Q: The target is a DUF7793 domain-containing protein from Saprospira grandis: MLGNKYYFFLFKKMYISGKNINPQIIMMTEELIRLKSIGPIDYYLRPDKIIYAKFDASKKSLTVKDIDESLLLLEEQAKIQGQALLVLVNLHQMPSLPIEVRKHLRSKEVSQFHENSKATALVISNSLSRLLGNLLLTLVTGQVIKLFATEEKAIDWLKQL

The starting design is a 63-residue minibinder: QSKLEKKLEILNKILEELEEEVEEELKKAKKNGDDDDSELQAAFAVVSFFQSYVRGRLEKEKQ

How does it sit?

A: Structures and outcomes here are computed, so every verdict reflects a predicted interface, not a measured affinity. The binder has two helices. The second runs along the target from Met94 to His114 and Ile145, while the first rests on the target's Leu132, Leu136 and Leu139 and forms salt bridges with its Arg102 and Arg106. Throughout, residues numbered above 90 are the target's and the rest are the binder's.

Q: Evaluate aspartate in place of Ala42, tyrosine in place of Phe44 and glutamate in place of Ser48. Ala42 grazes the target's Leu91, Met94 and Ile124, Phe44 lies against Arg102, and Ser48 against Leu105 and Arg106.

A: This design probably underperforms the start by far, and no reliable pose emerges. Burying acids beside hydrophobic side chains may be costly, though no single mutation can be blamed.

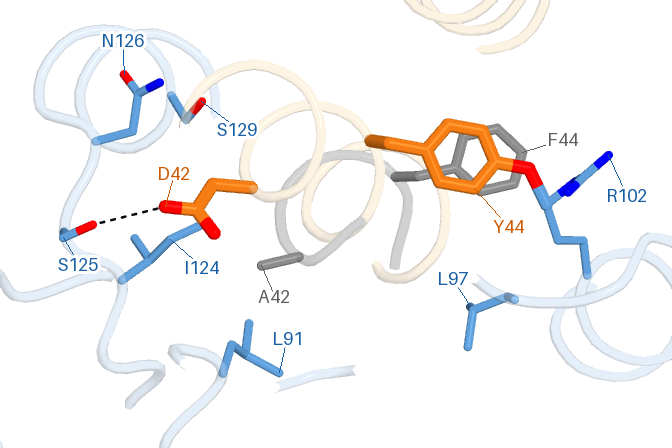
Aspartate in place of Ala42 and tyrosine in place of Phe44 near the target's Leu91, Arg102 and Ile124, with old side chains gray, new ones orange and target residues blue. Dashes in these pictures mark polar contacts in a single prediction; only those that persist from model to model count as bonds in the text.

Q: Would I regret ordering glutamine in place of Ala43 and leucine in place of Phe50? Ala43 has no consistent contact, and Phe50 touches the target's Ile145.

A: No, predicted binding improves, and this becomes the incumbent, the design to beat. Gln43 meets Asn126, and Leu50 reaches Leu137 as well as Ile145. Either the added polar contact or a better hydrophobic fit could be responsible.

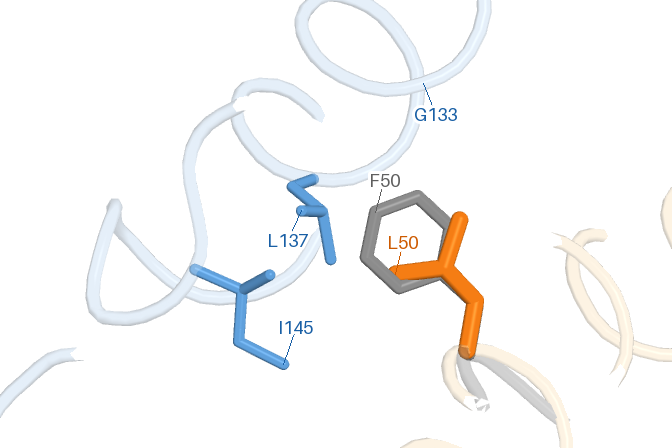
Leucine in place of Phe50, with the target's Gly133, Leu137 and Ile145.

Q: How would you describe the impact of glycine in place of Ala42, which now nestles against the target's Leu91 and Ile124?

A: Negative, most likely. Gly42 only brushes Leu91 and Met94. Removing the methyl group presumably leaves a gap, and glycine also destabilizes helices.

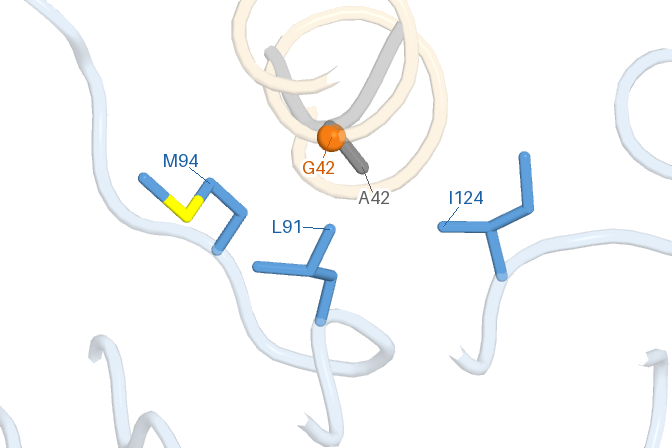
Glycine in place of Ala42, with the target's Leu91, Met94 and Ile124.

Q: Label this as gain, loss or neutral: lysine in place of Leu4, isoleucine in place of Tyr53 and proline in place of Lys60. Leu4 touches the target's Val140, and Lys60 pairs with Glu115. Tyr53 hydrogen-bonds to His114 and Thr141 and lies against Leu137, Val144 and Ile145.

A: A large predicted loss, with no dependable pose. Losing the tyrosine's contacts, charging a hydrophobic position and putting proline in a helix could all contribute.

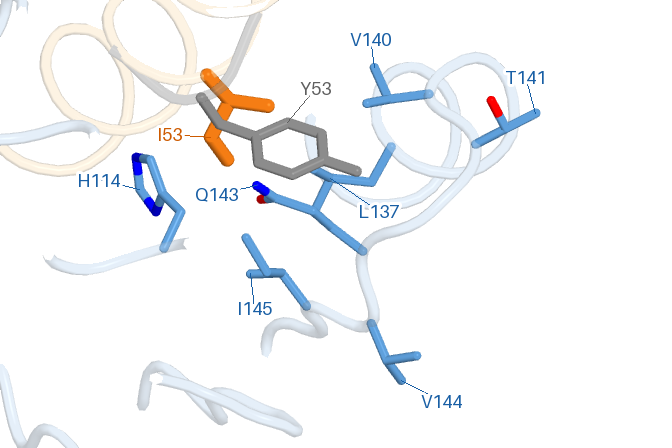
Isoleucine in place of Tyr53, with the target's His114, Thr141 and Ile145.

Q: What does leucine in place of Glu39 do? The glutamate sits against the target's Ser125 and Asn126, hydrogen-bonding to the latter's backbone.

A: It weakens predicted binding. Leu39 contacts Ile124 instead and cannot make that hydrogen bond, which suggests this loop prefers a polar partner.

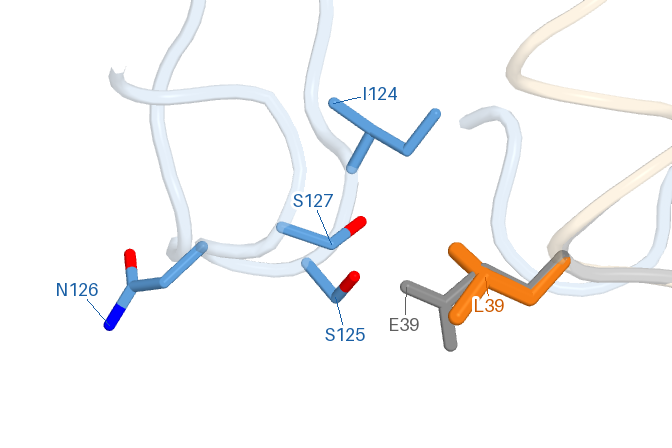
Leucine in place of Glu39, with the target's Ile124, Ser125 and Asn126.

Q: Do valine in place of Ala42 and asparagine in place of Leu50 bring stronger binding? Ala42 touches the target's Leu91 and Ile124, and Leu50 its Leu137 and Ile145.

A: No, predicted binding weakens greatly. Val42 adds Met94, but Asn50 only skims Leu132, Leu136 and Ile145. An amide probably suits that oily patch poorly, though the valine may share the blame.

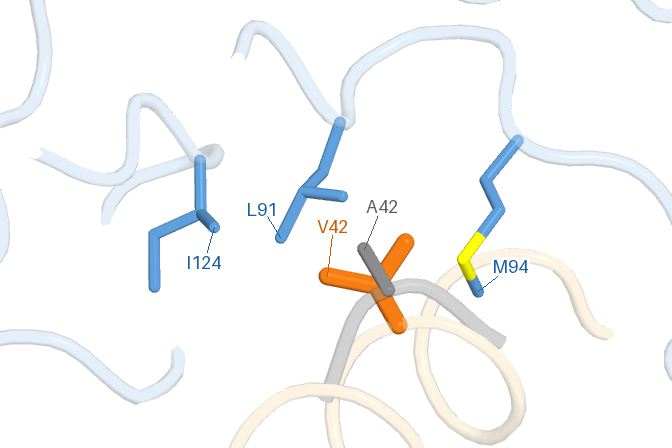
Valine in place of Ala42, with the target's Leu91, Met94 and Ile124.

Q: Evaluate alanine in place of Ile14 and methionine in place of Tyr53. Ile14 rests on the target's Leu136, while Tyr53 spans His114, Thr141 and Ile145.

A: The pair probably underperforms the incumbent. Ala14 makes no lasting contact, and Met53 touches His114, Gln143 and Ile145 without the tyrosine's hydrogen bonds. Either loss might explain it.

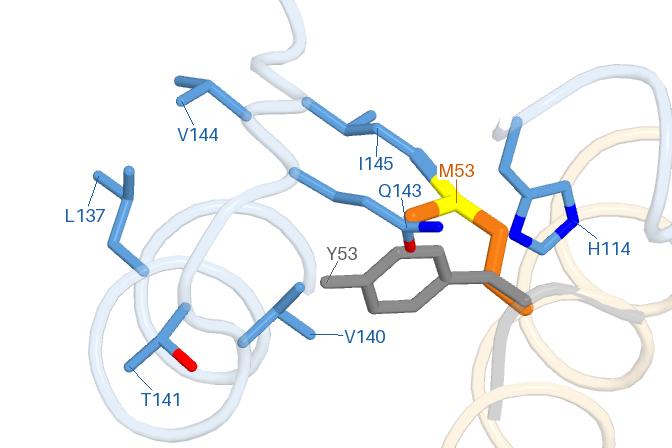
Methionine in place of Tyr53, with the target's His114, Gln143 and Ile145.

Q: Would I regret histidine in place of Gln41 and aspartate in place of Arg57? Gln41 lies along the target's Met94, Pro95 and Ser96 and hydrogen-bonds to the Leu97 backbone. Arg57 grazes Thr141.

A: Probably, as modelled binding gets worse. His41 keeps the packing but loses the hydrogen bond, while Asp57 still grazes Thr141. The missing bond is a plausible cause, but the charge reversal could matter too.

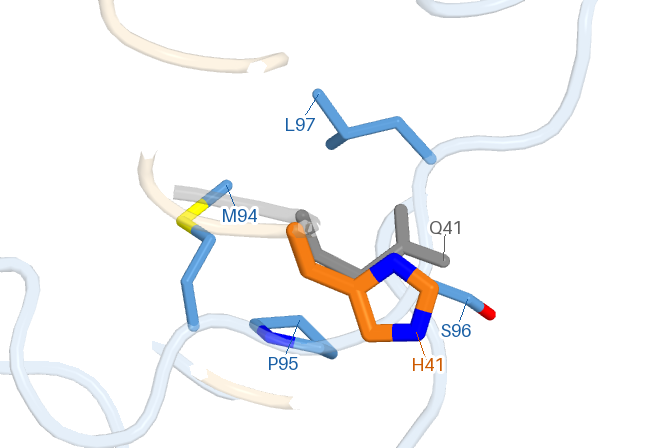
Histidine in place of Gln41, with the target's Met94, Pro95, Ser96 and Leu97.

Q: How would you describe asparagine in place of Tyr53, whose contacts stretch from the target's His114 to Ile145?

A: Most likely negative. Asn53 still hydrogen-bonds to His114 but gives up Leu137, Thr141, Val144 and Ile145. This lone mutation suggests that the ring's reach matters, beyond bonding to the histidine.

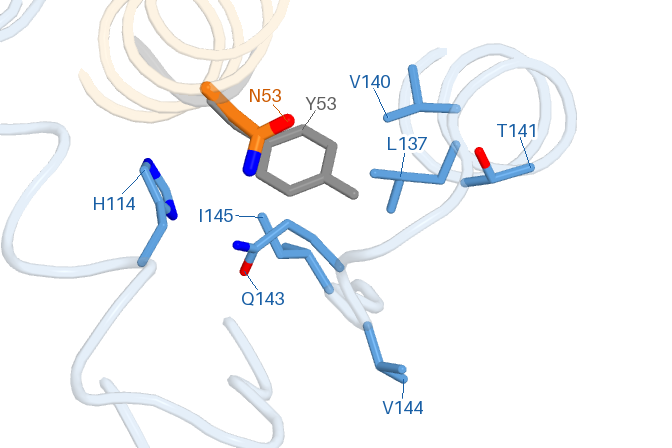
Asparagine in place of Tyr53, with the target's His114, Leu137, Thr141 and Ile145.

Q: Gain, loss or neutral for arginine in place of Lys7, which brushes the target's Leu139 and Val140?

A: Neutral, by prediction, so the incumbent stays. Arg7 just reaches Leu139, and exchanging one positive residue for another at the rim probably changes little.

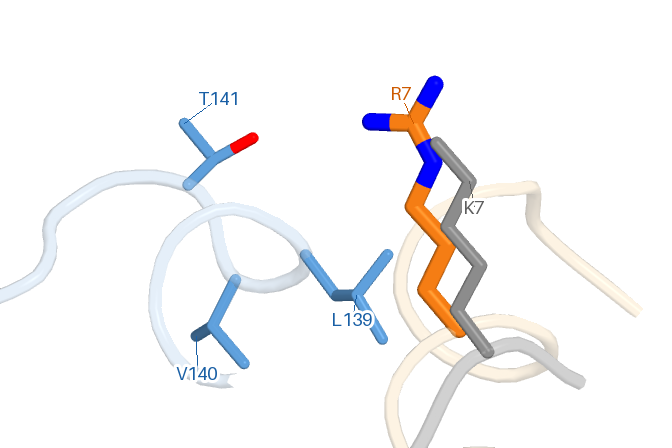
Arginine in place of Lys7, with the target's Leu139 and Val140.

Q: What do leucine in place of Ile14, glutamate in place of Gln41 and alanine in place of Ser52 do? Ile14 meets the target's Leu136, and Gln41 the loop from Met94 to Leu97. Ser52 touches Arg106, Val110 and Ser111 and hydrogen-bonds to His114.

A: They are expected to weaken binding. Glu41 keeps its contacts and adds a hydrogen bond to Ser96, but Leu14 only skims Leu136, and Ala52 loses Val110 and the His114 bond. Those losses may outweigh the gain.

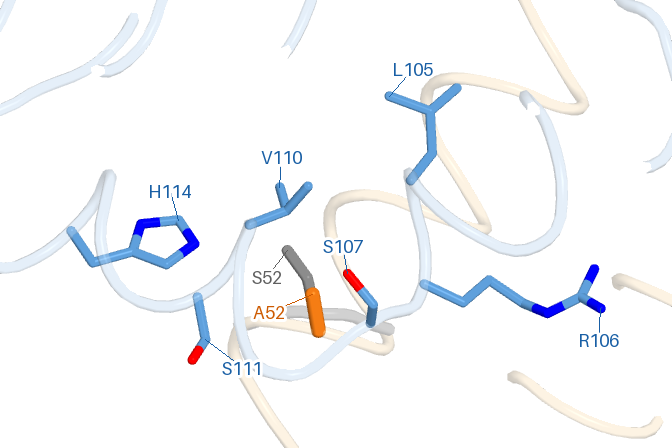
Alanine in place of Ser52, with the target's Arg106, Val110, Ser111 and His114.

Q: Does histidine in place of Phe49 bring stronger binding? The phenylalanine sits among the target's Phe113, His114, Thr120, Leu122 and Ile145.

A: No, predicted binding weakens sharply, and no trustworthy pose remains. This largely hydrophobic pocket apparently needs a nonpolar occupant, and histidine's smaller, polar ring is a poor substitute.

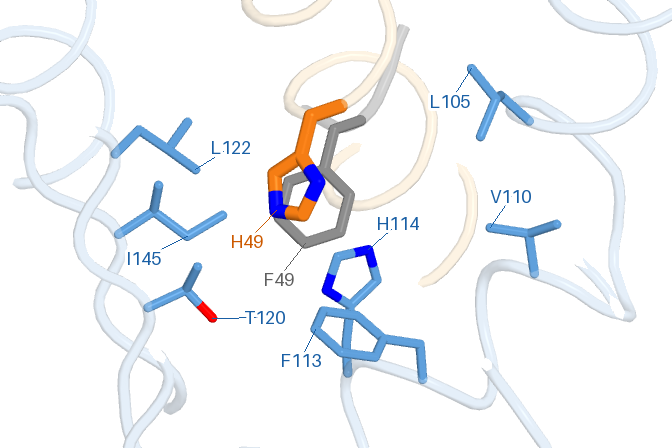
Histidine in place of Phe49, with the target's Phe113, His114, Leu122 and Ile145.

Q: Evaluate isoleucine in place of Ala42, which contacts the target's Leu91 and Ile124.

A: It probably underperforms the incumbent. Ile42 adds Met94, but the binder's Gln41 loses that residue and Glu39 loses its bond to Asn126. Since glycine also falls short, the space seems sized for alanine.

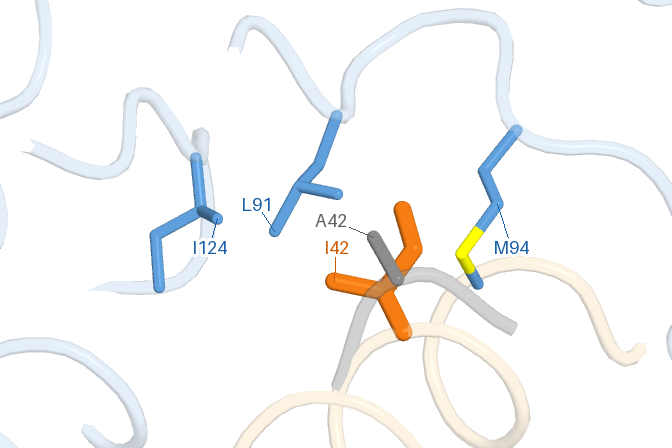
Isoleucine in place of Ala42, with the target's Leu91, Met94 and Ile124.

Q: Would I regret alanine in place of Leu11, which leans on the target's Leu136 and Val140?

A: No, computed binding improves, making this the incumbent. Ala11 hardly reaches either residue, while the binder's Leu15 now meets Leu136. The smaller side chain may let the first helix settle differently, though the contacts don't fully explain the gain.

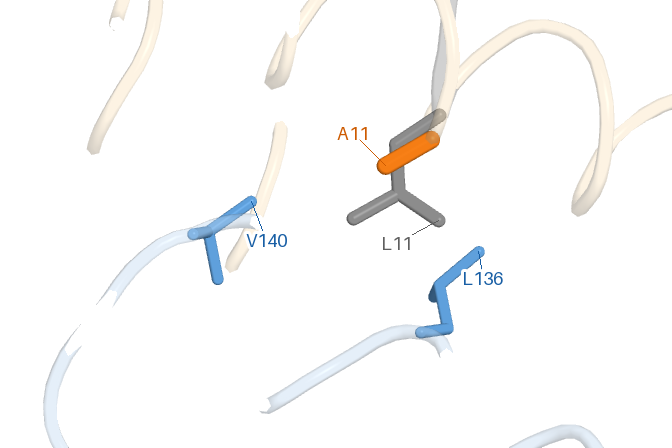
Alanine in place of Leu11, with the target's Leu136 and Val140.

Q: How would you describe valine in place of Ile14, threonine in place of Ser38 and leucine in place of Gln43? Ile14 touches the target's Leu136, Ser38 hydrogen-bonds to the His92 backbone, and Gln43 meets Asn126.

A: Negative, in all likelihood. Val14 shifts to Leu135, Thr38 touches Gln93 without the hydrogen bond, and Leu43 turns to Leu128 and Leu132. The binder's Phe49 also loses Thr120, Leu122 and Ile145, so together the mutations may unseat it.

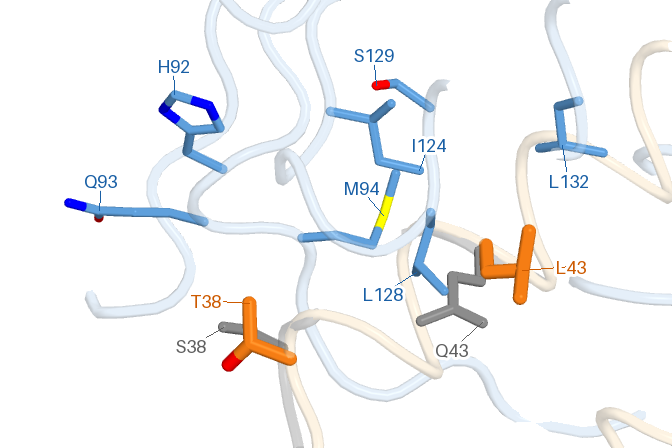
Threonine in place of Ser38 and leucine in place of Gln43, with the target's His92, Gln93, Leu128 and Leu132.

Q: Label phenylalanine in place of Ala45, histidine in place of Ser52 and arginine in place of Gly56. Ala45 touches the target's Met94, Ser52 touches Arg106 and Val110 and hydrogen-bonds to His114, and Gly56 has no regular partner.

A: A large predicted gain, and the new incumbent. Phe45 reaches Leu91, Met94, Leu97 and Leu105. His52 keeps the serine's partners, adds Ser111 and hydrogen-bonds to the Ser107 backbone. Arg56 bonds to the Arg106 backbone and lies against Lys108. Filling a hydrophobic hollow and pairing with exposed backbone could both help, but the credit cannot be divided.

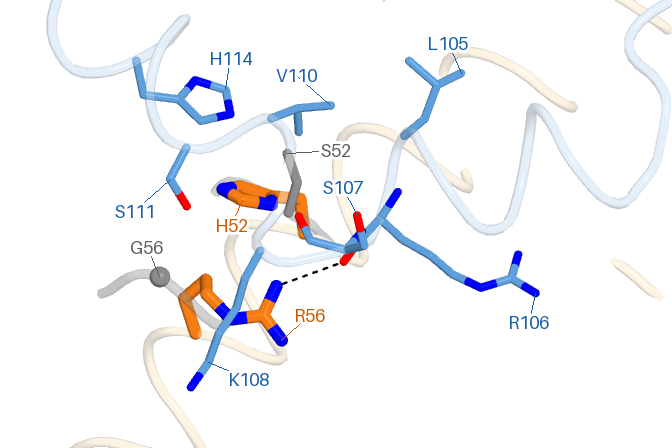
Histidine in place of Ser52 and arginine in place of Gly56, with the target's Arg106, Ser107, Lys108 and His114.

Q: What does valine in place of Lys7 do? The lysine now rests on the target's Leu139.

A: Nothing notable: predicted binding holds steady, and the incumbent stays. Val7 only grazes Leu139. Like the arginine result, this suggests a tolerant edge position.

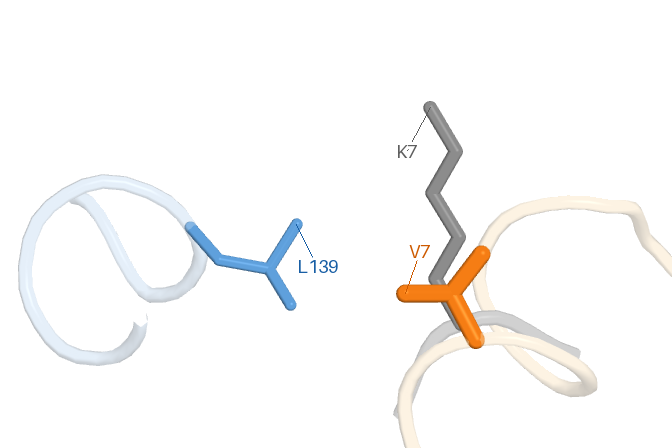
Valine in place of Lys7, with the target's Leu139.

Q: Which design comes out best overall?

A: The one carrying Ala11, Gln43, Phe45, Leu50, His52 and Arg56, with a confidently modelled interface and far better predicted binding than the start: QSKLEKKLEIANKILEELEEEVEEELKKAKKNGDDDDSELQAQFFVVSFLQHYVRRRLEKEKQ

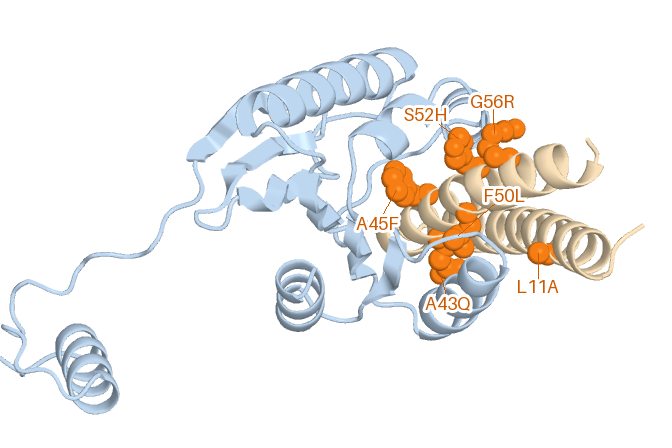
The whole final complex, with the target pale blue, the binder pale orange and side chains that differ from the start as orange spheres.

Q: What does this target want from a binder?

A: The predictions favor a second helix with a hydrophobic core: Phe49 in the target's pocket by Phe113, Leu122 and Ile145, Tyr53 stretching from His114 to Ile145, and a small alanine at 42. Phe45 against Leu91 and Leu105, and Leu50 against Leu137, also appear favorable, although each arrives with other mutations.

Around that core, they favor hydrogen-bonding side chains: Glu39 toward Asn126 and, less certainly, Gln41, His52 and Arg56 toward the target's backbone. On the first helix, alanine beats leucine at 11 and position 7 is flexible. Glu19 and Glu23 pair with the target's arginines, but their contribution is untested.

The predictions argue against histidine at 49, a short polar side chain at 53, glycine or a bulky branched residue at 42, and leucine at 39. More tentatively, they discourage acids at 42 and 48 and asparagine at 50, where the facing surface is largely hydrophobic.